The target was the riboflavin biosynthesis protein RibD.

Target sequence: MINQHGWCVISENVNEFRFGGIIVSLNKYDIAYLEMAEAFAKTSVAERLKVGCVIIRDGQPISLGINGTVSGWYTNKCEDENGVTCWFVKHAEVQALNKLRKSTESSAGAEMFVTHSPCKMCCLDIIDAGIKRVVYKYDYRDKSGLETLKQHGIIVEQFVE

Starting nanobody, numbered sequentially along the chain: EVQLLESGGGEVQPGGSLRLSCAASGFTFSGRWNSWYRQAPGKQREWVSVILSPDTTMYAESVKGRFTISRDNAKNTLYLQMSSLRAEDTAVYYCTSAPAGDFAFNESDGYWGQGTLVTVKP

The two are predicted to dock like this:
């Protein structure tokens, strides 16, 4: 902390960073990747909330996921009577990340495009996977995990038409 | 035996058109997610297009508006109609297939063909 205004310049930069991410217009490739996630979401067996996710590295899709039940599960119903996602429903984000575990592709430094803001549990998996940027379109009920993503240096952006 | 056989590649002038075909044997394309990938010499393999079940199509931004993916279930054949071809479209093009809900990103994820070469010459 020095000089009459030296701290102000550095501190203002730090404060600006703490209050949010950089507001950047999504480019045409980002929009296309969100459209891809939305198209995949349409194939979900979930009745109310269809979620799609695609993971991009170096401009190429390297994984995808959609929310739903595991293969051979006794029901395709993904929400309970109150509209809450059932415990046995796999999240699109986790499915996309899990597919990479069987692949020669790495999630480290990749970008995630997902139709809905990830829940806090998925955000832990996103952090552990080394994802550098998350782009989503629709708000999910629980957005508390997004701040955790930002605190771990992950860029979080929402597409707004 | 499961096989995917691409055809229709060749040399073409810039701005020209080609139609690639991929015949499947040992399984049916219907109800599966089918894609085209391409790889230029010395470059990483690049996703080009996918057709989902039902007939929802998506394209890499670099080819959107110029390429059209389609599927003929009666002939068990996947197509890629390419128009307004550019030098950067020169590559070996691969046909792929995976079950619905999966996407073939590599040979361990689904069925892959041997490829057909497209060369766009000045």
């Amino acid at each position: 902390m020095i000089n009459q205004h030296g701290w102000c310049v550095i501190s203002e930069n730090v404060n600006e960073f703490r209050f949010g991410g950089i507001i950047v217009s999504l480019n045409k490739y980002d929009i296309a990747y969100l459209e891809m996630a939305e198209a995949f979401a349409k194939t979900s067996v979930a009745e109310r909330l269809k979620v799609g996710c695609v993971i991009i590295r170096d401009g190429q899709p390297i994984s995808l996921g959609i929310n739903g039940t595991v293969s051979g599960w006794y029901t395709n119903k993904c929400e309970d009577e109150n509209g809450v996602t059932c415990w046995f429903v796999k999240h699109a984000e986790v499915q996309a990340l899990n597919k990479l575990r069987k692949s020669t592709e790495s999630s480290a430094g990749a970008e995630m495009f997902v139709t809905h803001s990830p829940c806090k549990m998925c955000c832990l998996d996103i952090i552990d996977a080394g994802i550098k940027r998350v782009v989503y379109k629709y708000d999910y009920r629980d957005k508390s995990g997004l701040e955790t993503l930002k605190q771990h240096g992950i860029i979080v952006e929402q597409f707004v038409e | 035996e499961v096989q995917l056989l691409e055809s229709g590649g060749g040399e073409v002038q810039p701005g020209g058109s080609l139609r690639l075909s991929c015949a499947a044997s040992g399984f049916t394309f219907s109800g599966r997610w089918n894609s085209w990938y391409r790889q230029a010499p010395g470059k990483q393999r690049e996703w080009v297009s996918v057709i989902l079940s039902p007939d929802t199509t998506m394209y890499a931004e670099s080819v959107k508006g110029r390429f059209t993916i389609s599927r003929d279930n009666a002939k068990n054949t996947l197509y890629l109609q390419m128009s307004s071809l550019r030098a950067e479209d020169t590559a070996v093009y691969y046909c792929t297939s995976a079950p619905a809900g999966d996407f073939a990103f590599n040979e361990s994820d689904g069925y892959w063909g041997q490829g057909t070469l497209v060369t766009v010459k000045p």

All structures and outcomes here were computed rather than measured, with each effect judged by comparing predicted interfaces.

## Variant 1: W33→F and M58→F

The double mutation W33→F and M58→F outperformed the starting nanobody in silico. In CDR1, the smaller ring of F33 kept target F40 and T43 but gave up L64. In CDR2, F58 still lay against target M36 and A39, while exchanging F40 for E35. The pose shifted, bringing binder L52 onto target A39 and taking binder E61 off target K28.

Phenyl rings may have fitted this largely nonpolar helix face better, though neither mutation was tested alone. Both were carried forward into the parent sequence, the best design so far.

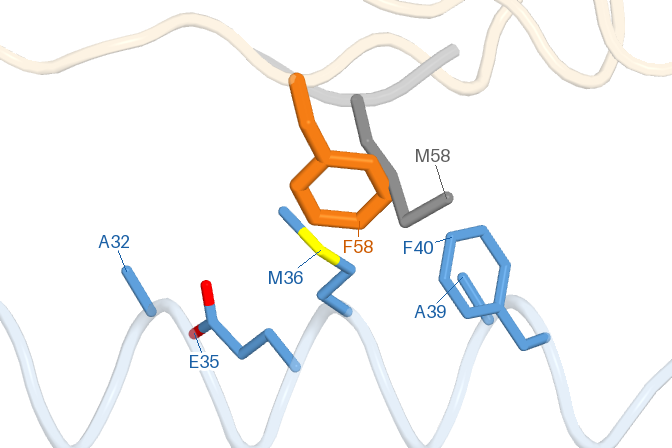
M58→F beside target E35, M36, A39 and F40, with the old side chain gray, the new one orange and target residues blue. Dashes in these pictures mark polar contacts in a single prediction; the text goes by what most predictions agree on, which may be fewer bonds.

## Variant 2: D109→E

In CDR3, D109→E performed about as well as the parent sequence and was not kept. Aspartate had made no steady contact, and the longer glutamate only grazed target K99, apparently too lightly for their opposite charges to matter.

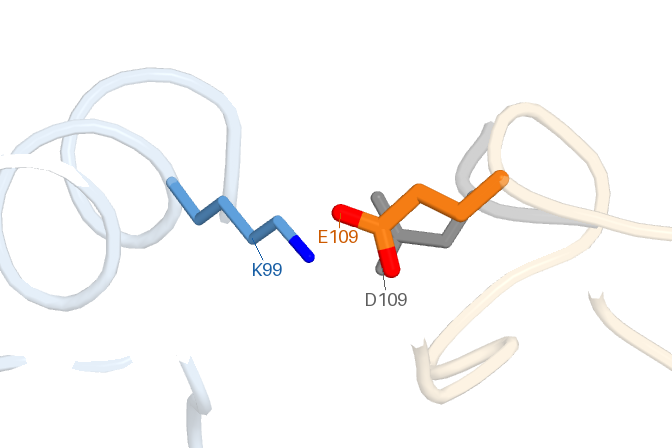
D109→E shown with target K99.

## Variant 3: F58→Y and F103→W

Combining F58→Y with F103→W made no clear difference, so the parent sequence stood. Y58 kept target E35 and M36 and reached A32 in place of A39. In CDR3, W103 added target M36 to the F40, P61 and L64 that phenylalanine had covered. Meanwhile, binder W47 lost target M36, and binder L52 lost target A39. The larger rings seem to have redistributed contact without improving it.

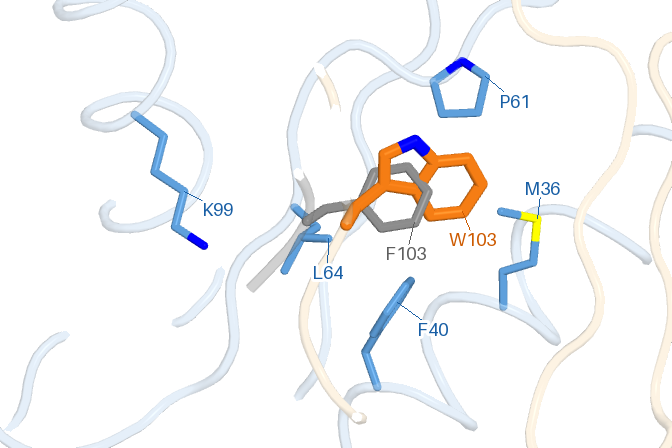
F103→W among target M36, F40, P61 and L64.

## Variant 4: T56→I

The CDR2 mutation T56→I underperformed in silico and was dropped. Both side chains only brushed target A39, so the contacts did not explain the decline. One possibility is that a polar hydroxyl suited this peripheral position better than extra hydrocarbon.

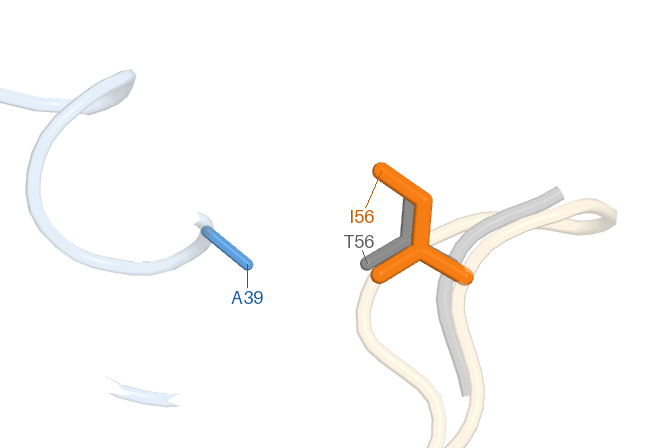
T56→I near target A39.

## Variant 5: L52→R

With L52→R, the nanobody underperformed the parent sequence in silico by a wide margin. Leucine had rested against target A39 and F40, whereas the variant could not be placed reliably on the target. A long, charged side chain probably suited that nonpolar patch poorly, since burying a charge without a partner is costly. L52 was retained.

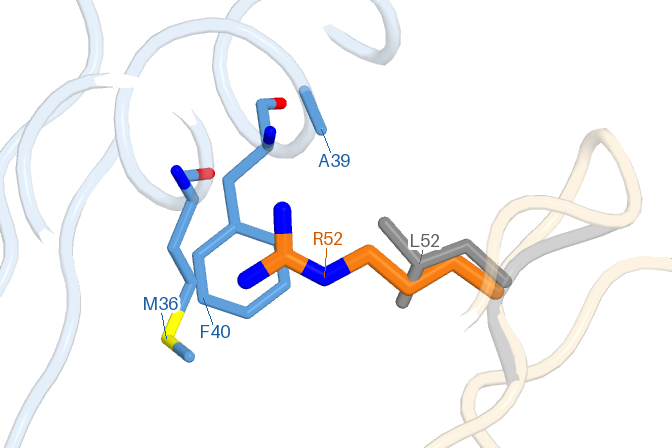
L52→R laid onto the earlier design's pose, beside target M36, A39 and F40.

## Variant 6: L52→V and F58→R

The pair L52→V and F58→R greatly underperformed in silico and was discarded. In the parent sequence, these CDR2 residues together covered target E35, M36, A39 and F40, but the variant's placement was too uncertain to assign contacts. Valine may have been too short, or arginine too polar despite the nearby target E35. Their effects could not be separated.

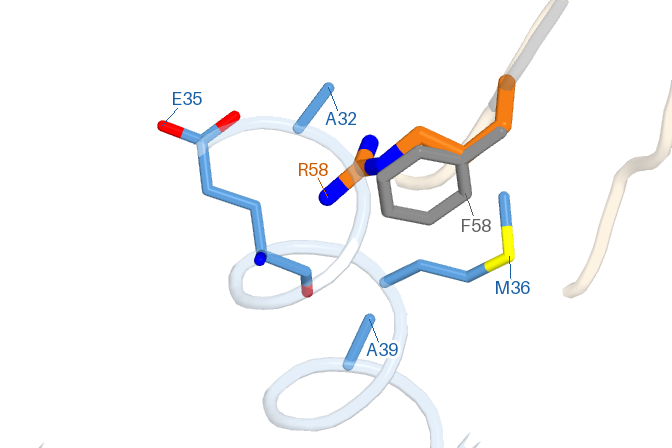
F58→R overlaid on the earlier design's pose, with target A32, E35, M36 and A39.

## Variant 7: F103→M

On its own, F103→M outperformed the parent sequence in silico by a large margin. Methionine preserved the contacts with target F40 and L64, released P61 and picked up M36. Its flexible, nonpolar chain may have settled between the target's helix and strand more easily than the phenyl ring, although this modest exchange hardly explained the size of the gain. M103 joined F33 and F58 in the parent sequence.

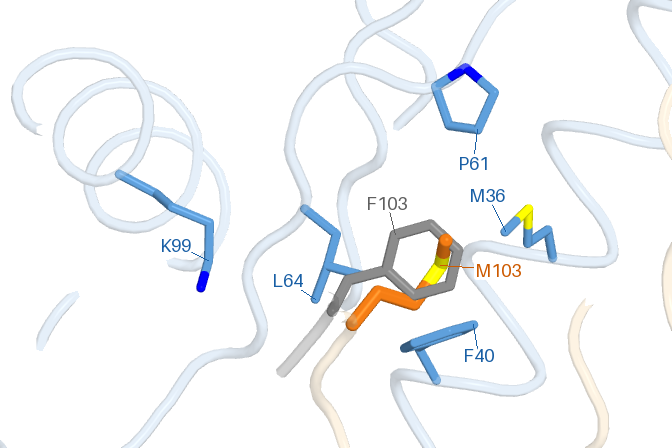
F103→M with target M36, F40, P61 and L64.

## Variant 8: D102→E

Lengthening a CDR3 acid through D102→E left performance essentially unchanged. Aspartate had formed a salt bridge with target K99, while glutamate merely skimmed target F40 and L64. Binder F105 also lost its contact with that lysine. The salt bridge therefore appeared dispensable in this setting, but with nothing gained, D102 stayed.

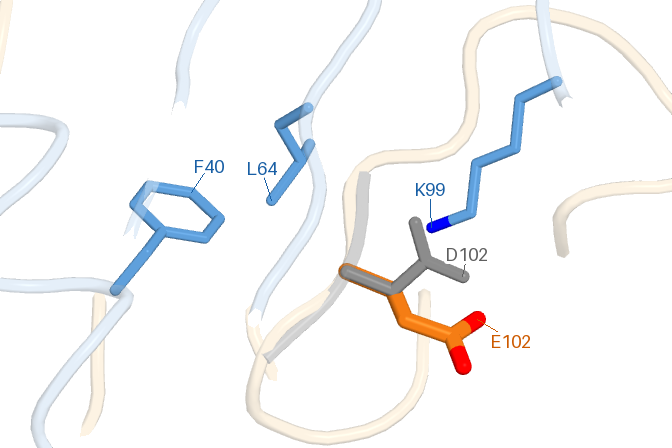
D102→E near target F40, L64 and K99.

## Variant 9: L52→G

The variant carrying L52→G underperformed in silico and was set aside. With no side chain, glycine lost leucine's contacts with target A39 and F40 and made no lasting ones of its own. This suggested that nonpolar bulk was useful here, although added backbone flexibility could also have contributed.

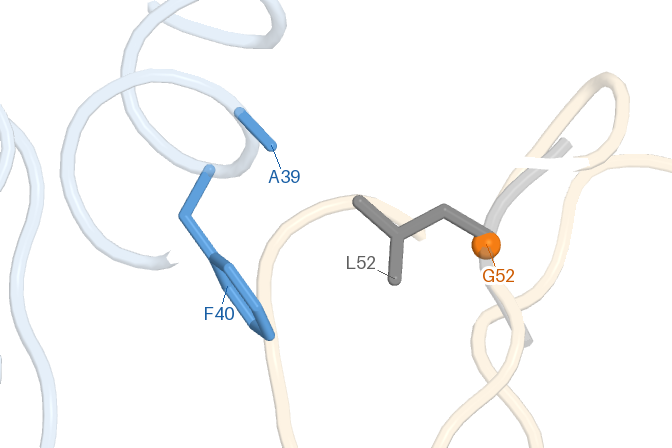
L52→G beside target A39 and F40.

## Variant 10: G101→S

G101→S roughly matched the parent sequence and was not adopted. This CDR3 glycine had lightly touched target F40, T43, L64 and I66. In a shifted pose, binder S101 and M103 made backbone hydrogen bonds to target K99. Binder A104 also met that lysine and formed a backbone-to-backbone hydrogen bond with target S63.

In exchange, binder D102 and F105 lost their interactions with target K99, and binder M103 left target M36. The gains and losses apparently cancelled.

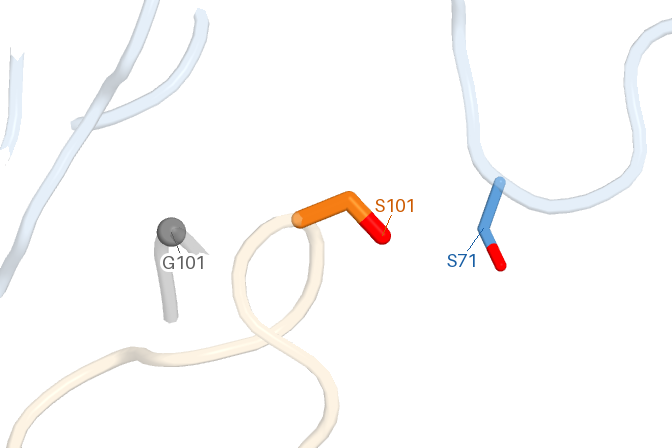
G101→S near target S71, with the old binder laid onto the new pose.

## Variant 11: P99→E and D102→E

Together, P99→E and D102→E came out about level with the parent sequence, and neither was kept. Binder position 99 had no stable contact before or after. This time E102 maintained the salt bridge to target K99, although binder F105 again lost that lysine. Variants with E102 had thus fared similarly with and without the bridge.

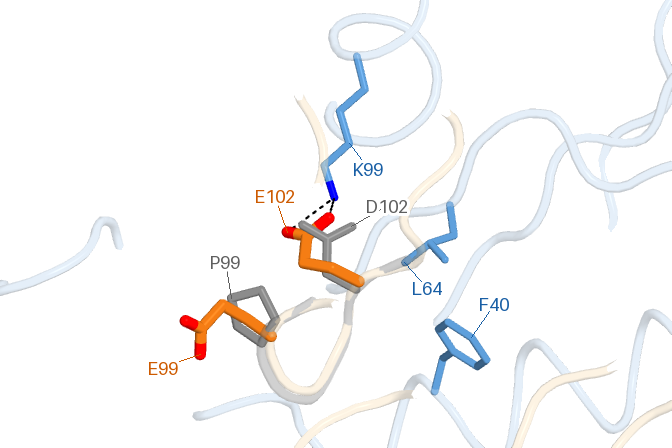
D102→E and P99→E, shown with target F40, L64 and K99.

## Variant 12: M103→W

No appreciable change followed from M103→W, so methionine remained. Tryptophan kept target M36, F40 and L64 and added P61, but binder L52 lost target A39 and binder F105 lost target K99.

Because a large ring matched methionine here, flexibility alone was unlikely to explain variant 7. Yet in variant 3, W103 with Y58 had only matched the older F103 parent. The tyrosine may have masked a benefit there, but it was not tested alone.

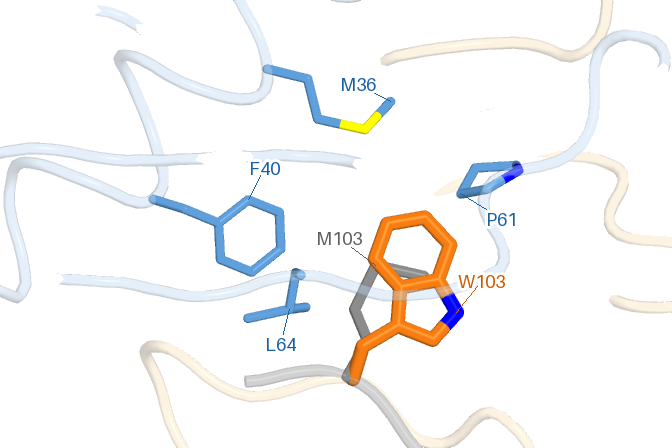
M103→W among target M36, F40, P61 and L64.

## Variant 13: G101→P

G101→P heavily underperformed the parent sequence in silico, and glycine was retained. Proline pressed against target F40 and T43, which glycine had only brushed. However, binder M103 lost target M36, F40 and L64, while binder A104 moved onto F40 and binder F105 onto both M36 and F40. Proline restricts the backbone, and it probably reshaped CDR3 at the expense of the methionine's fit.

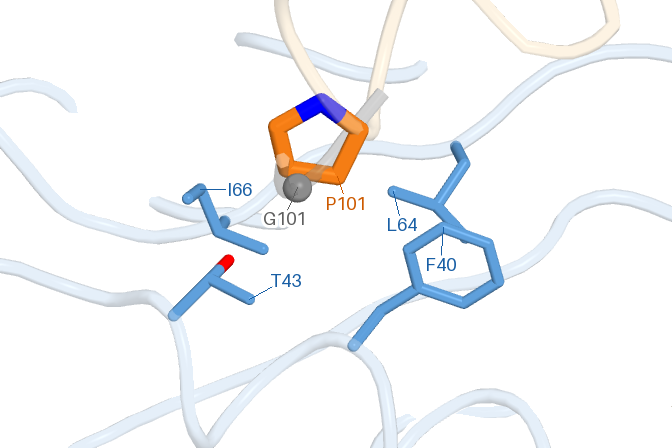
G101→P beside target F40, T43, L64 and I66.

## Variant 14: S53→D and N106→R

With S53→D and N106→R, the nanobody outperformed the parent sequence in silico, and both mutations were carried forward. Position 53 in CDR2 made no steady contact in either form. In CDR3, N106 had only grazed target S103. Arginine lay against that serine, hydrogen-bonded to the backbone of target I62 and formed a salt bridge with target E105.

Its reach and positive charge plausibly suited this polar edge of the site, although a contribution from D53 could not be excluded.

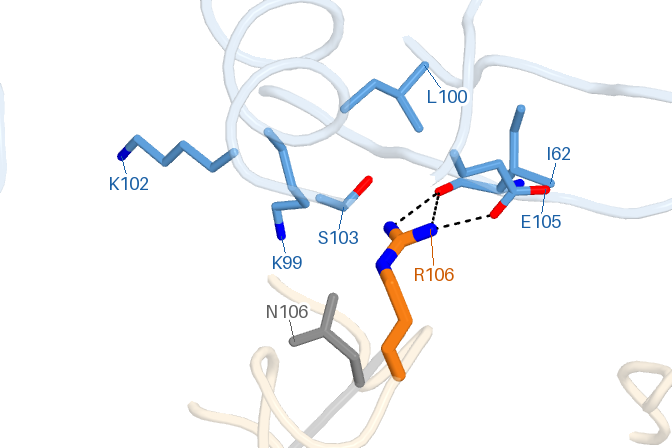
N106→R with target residues including I62, S103 and E105.

## Variant 15: D102→P and F105→Y

The combination of D102→P and F105→Y underperformed sharply in silico, leaving the parent sequence in place. Binder D102 had paired with target K99, and binder F105 had covered that lysine and the target strand from P61 to L64. No reliable pose emerged for the variant. Proline may have distorted the loop, or the tyrosine hydroxyl may have lacked room or a partner, but neither could be singled out.

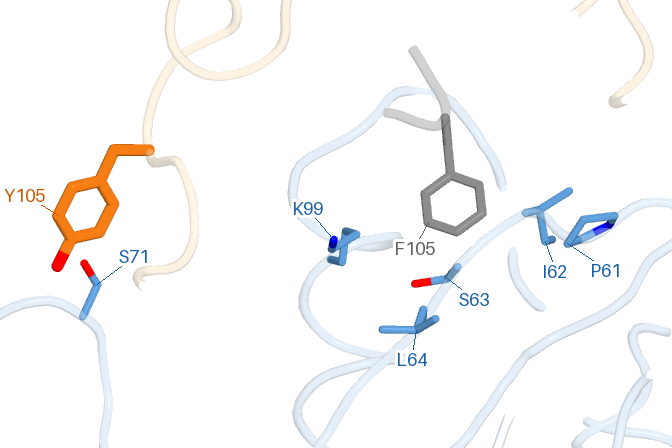
F105→Y laid onto the earlier design's pose, with target P61, I62, S63, L64 and K99.

## What the predictions favored

The best design overall was variant 14, carrying W33→F, S53→D, M58→F, F103→M and N106→R. It far outperformed the starting nanobody in silico, and its interface was predicted with confidence.

Final sequence: EVQLLESGGGEVQPGGSLRLSCAASGFTFSGRFNSWYRQAPGKQREWVSVILDPDTTFYAESVKGRFTISRDNAKNTLYLQMSSLRAEDTAVYYCTSAPAGDMAFRESDGYWGQGTLVTVKP

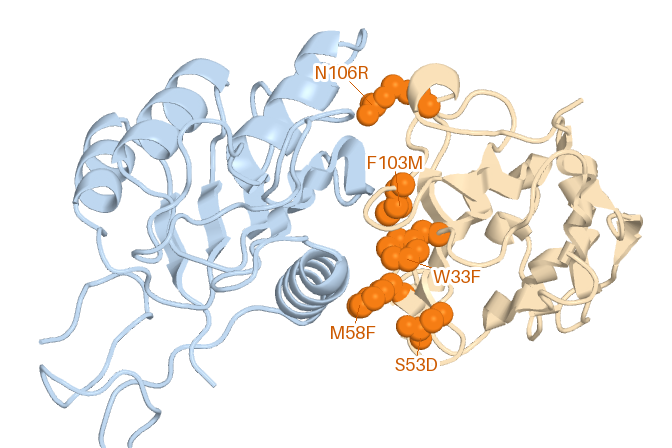
The whole final complex, with the target pale blue, the binder pale orange and side chains that differ from the start as orange spheres.

The predictions favored nonpolar side chains over the target helix bearing M36, A39, F40 and T43. The binder supplied these with phenylalanine at 33 and 58, leucine at 52 and methionine at 103, where tryptophan did about as well. Binder W47, which was never varied, and F105 covered the neighboring target strand with aromatic rings.

Around this core, the best design matched charges: binder R106 with target E105, binder E61 with target K28, and binder D102 with target K99. The last pairing could be lost without evident cost.

The predictions disfavored arginine or glycine at binder position 52, isoleucine at 56 and proline at 101, as well as V52 with R58 and P102 with Y105. Overall, they favored an intact hydrophobic core and a CDR3 free of added prolines, with complementary charges at the rim.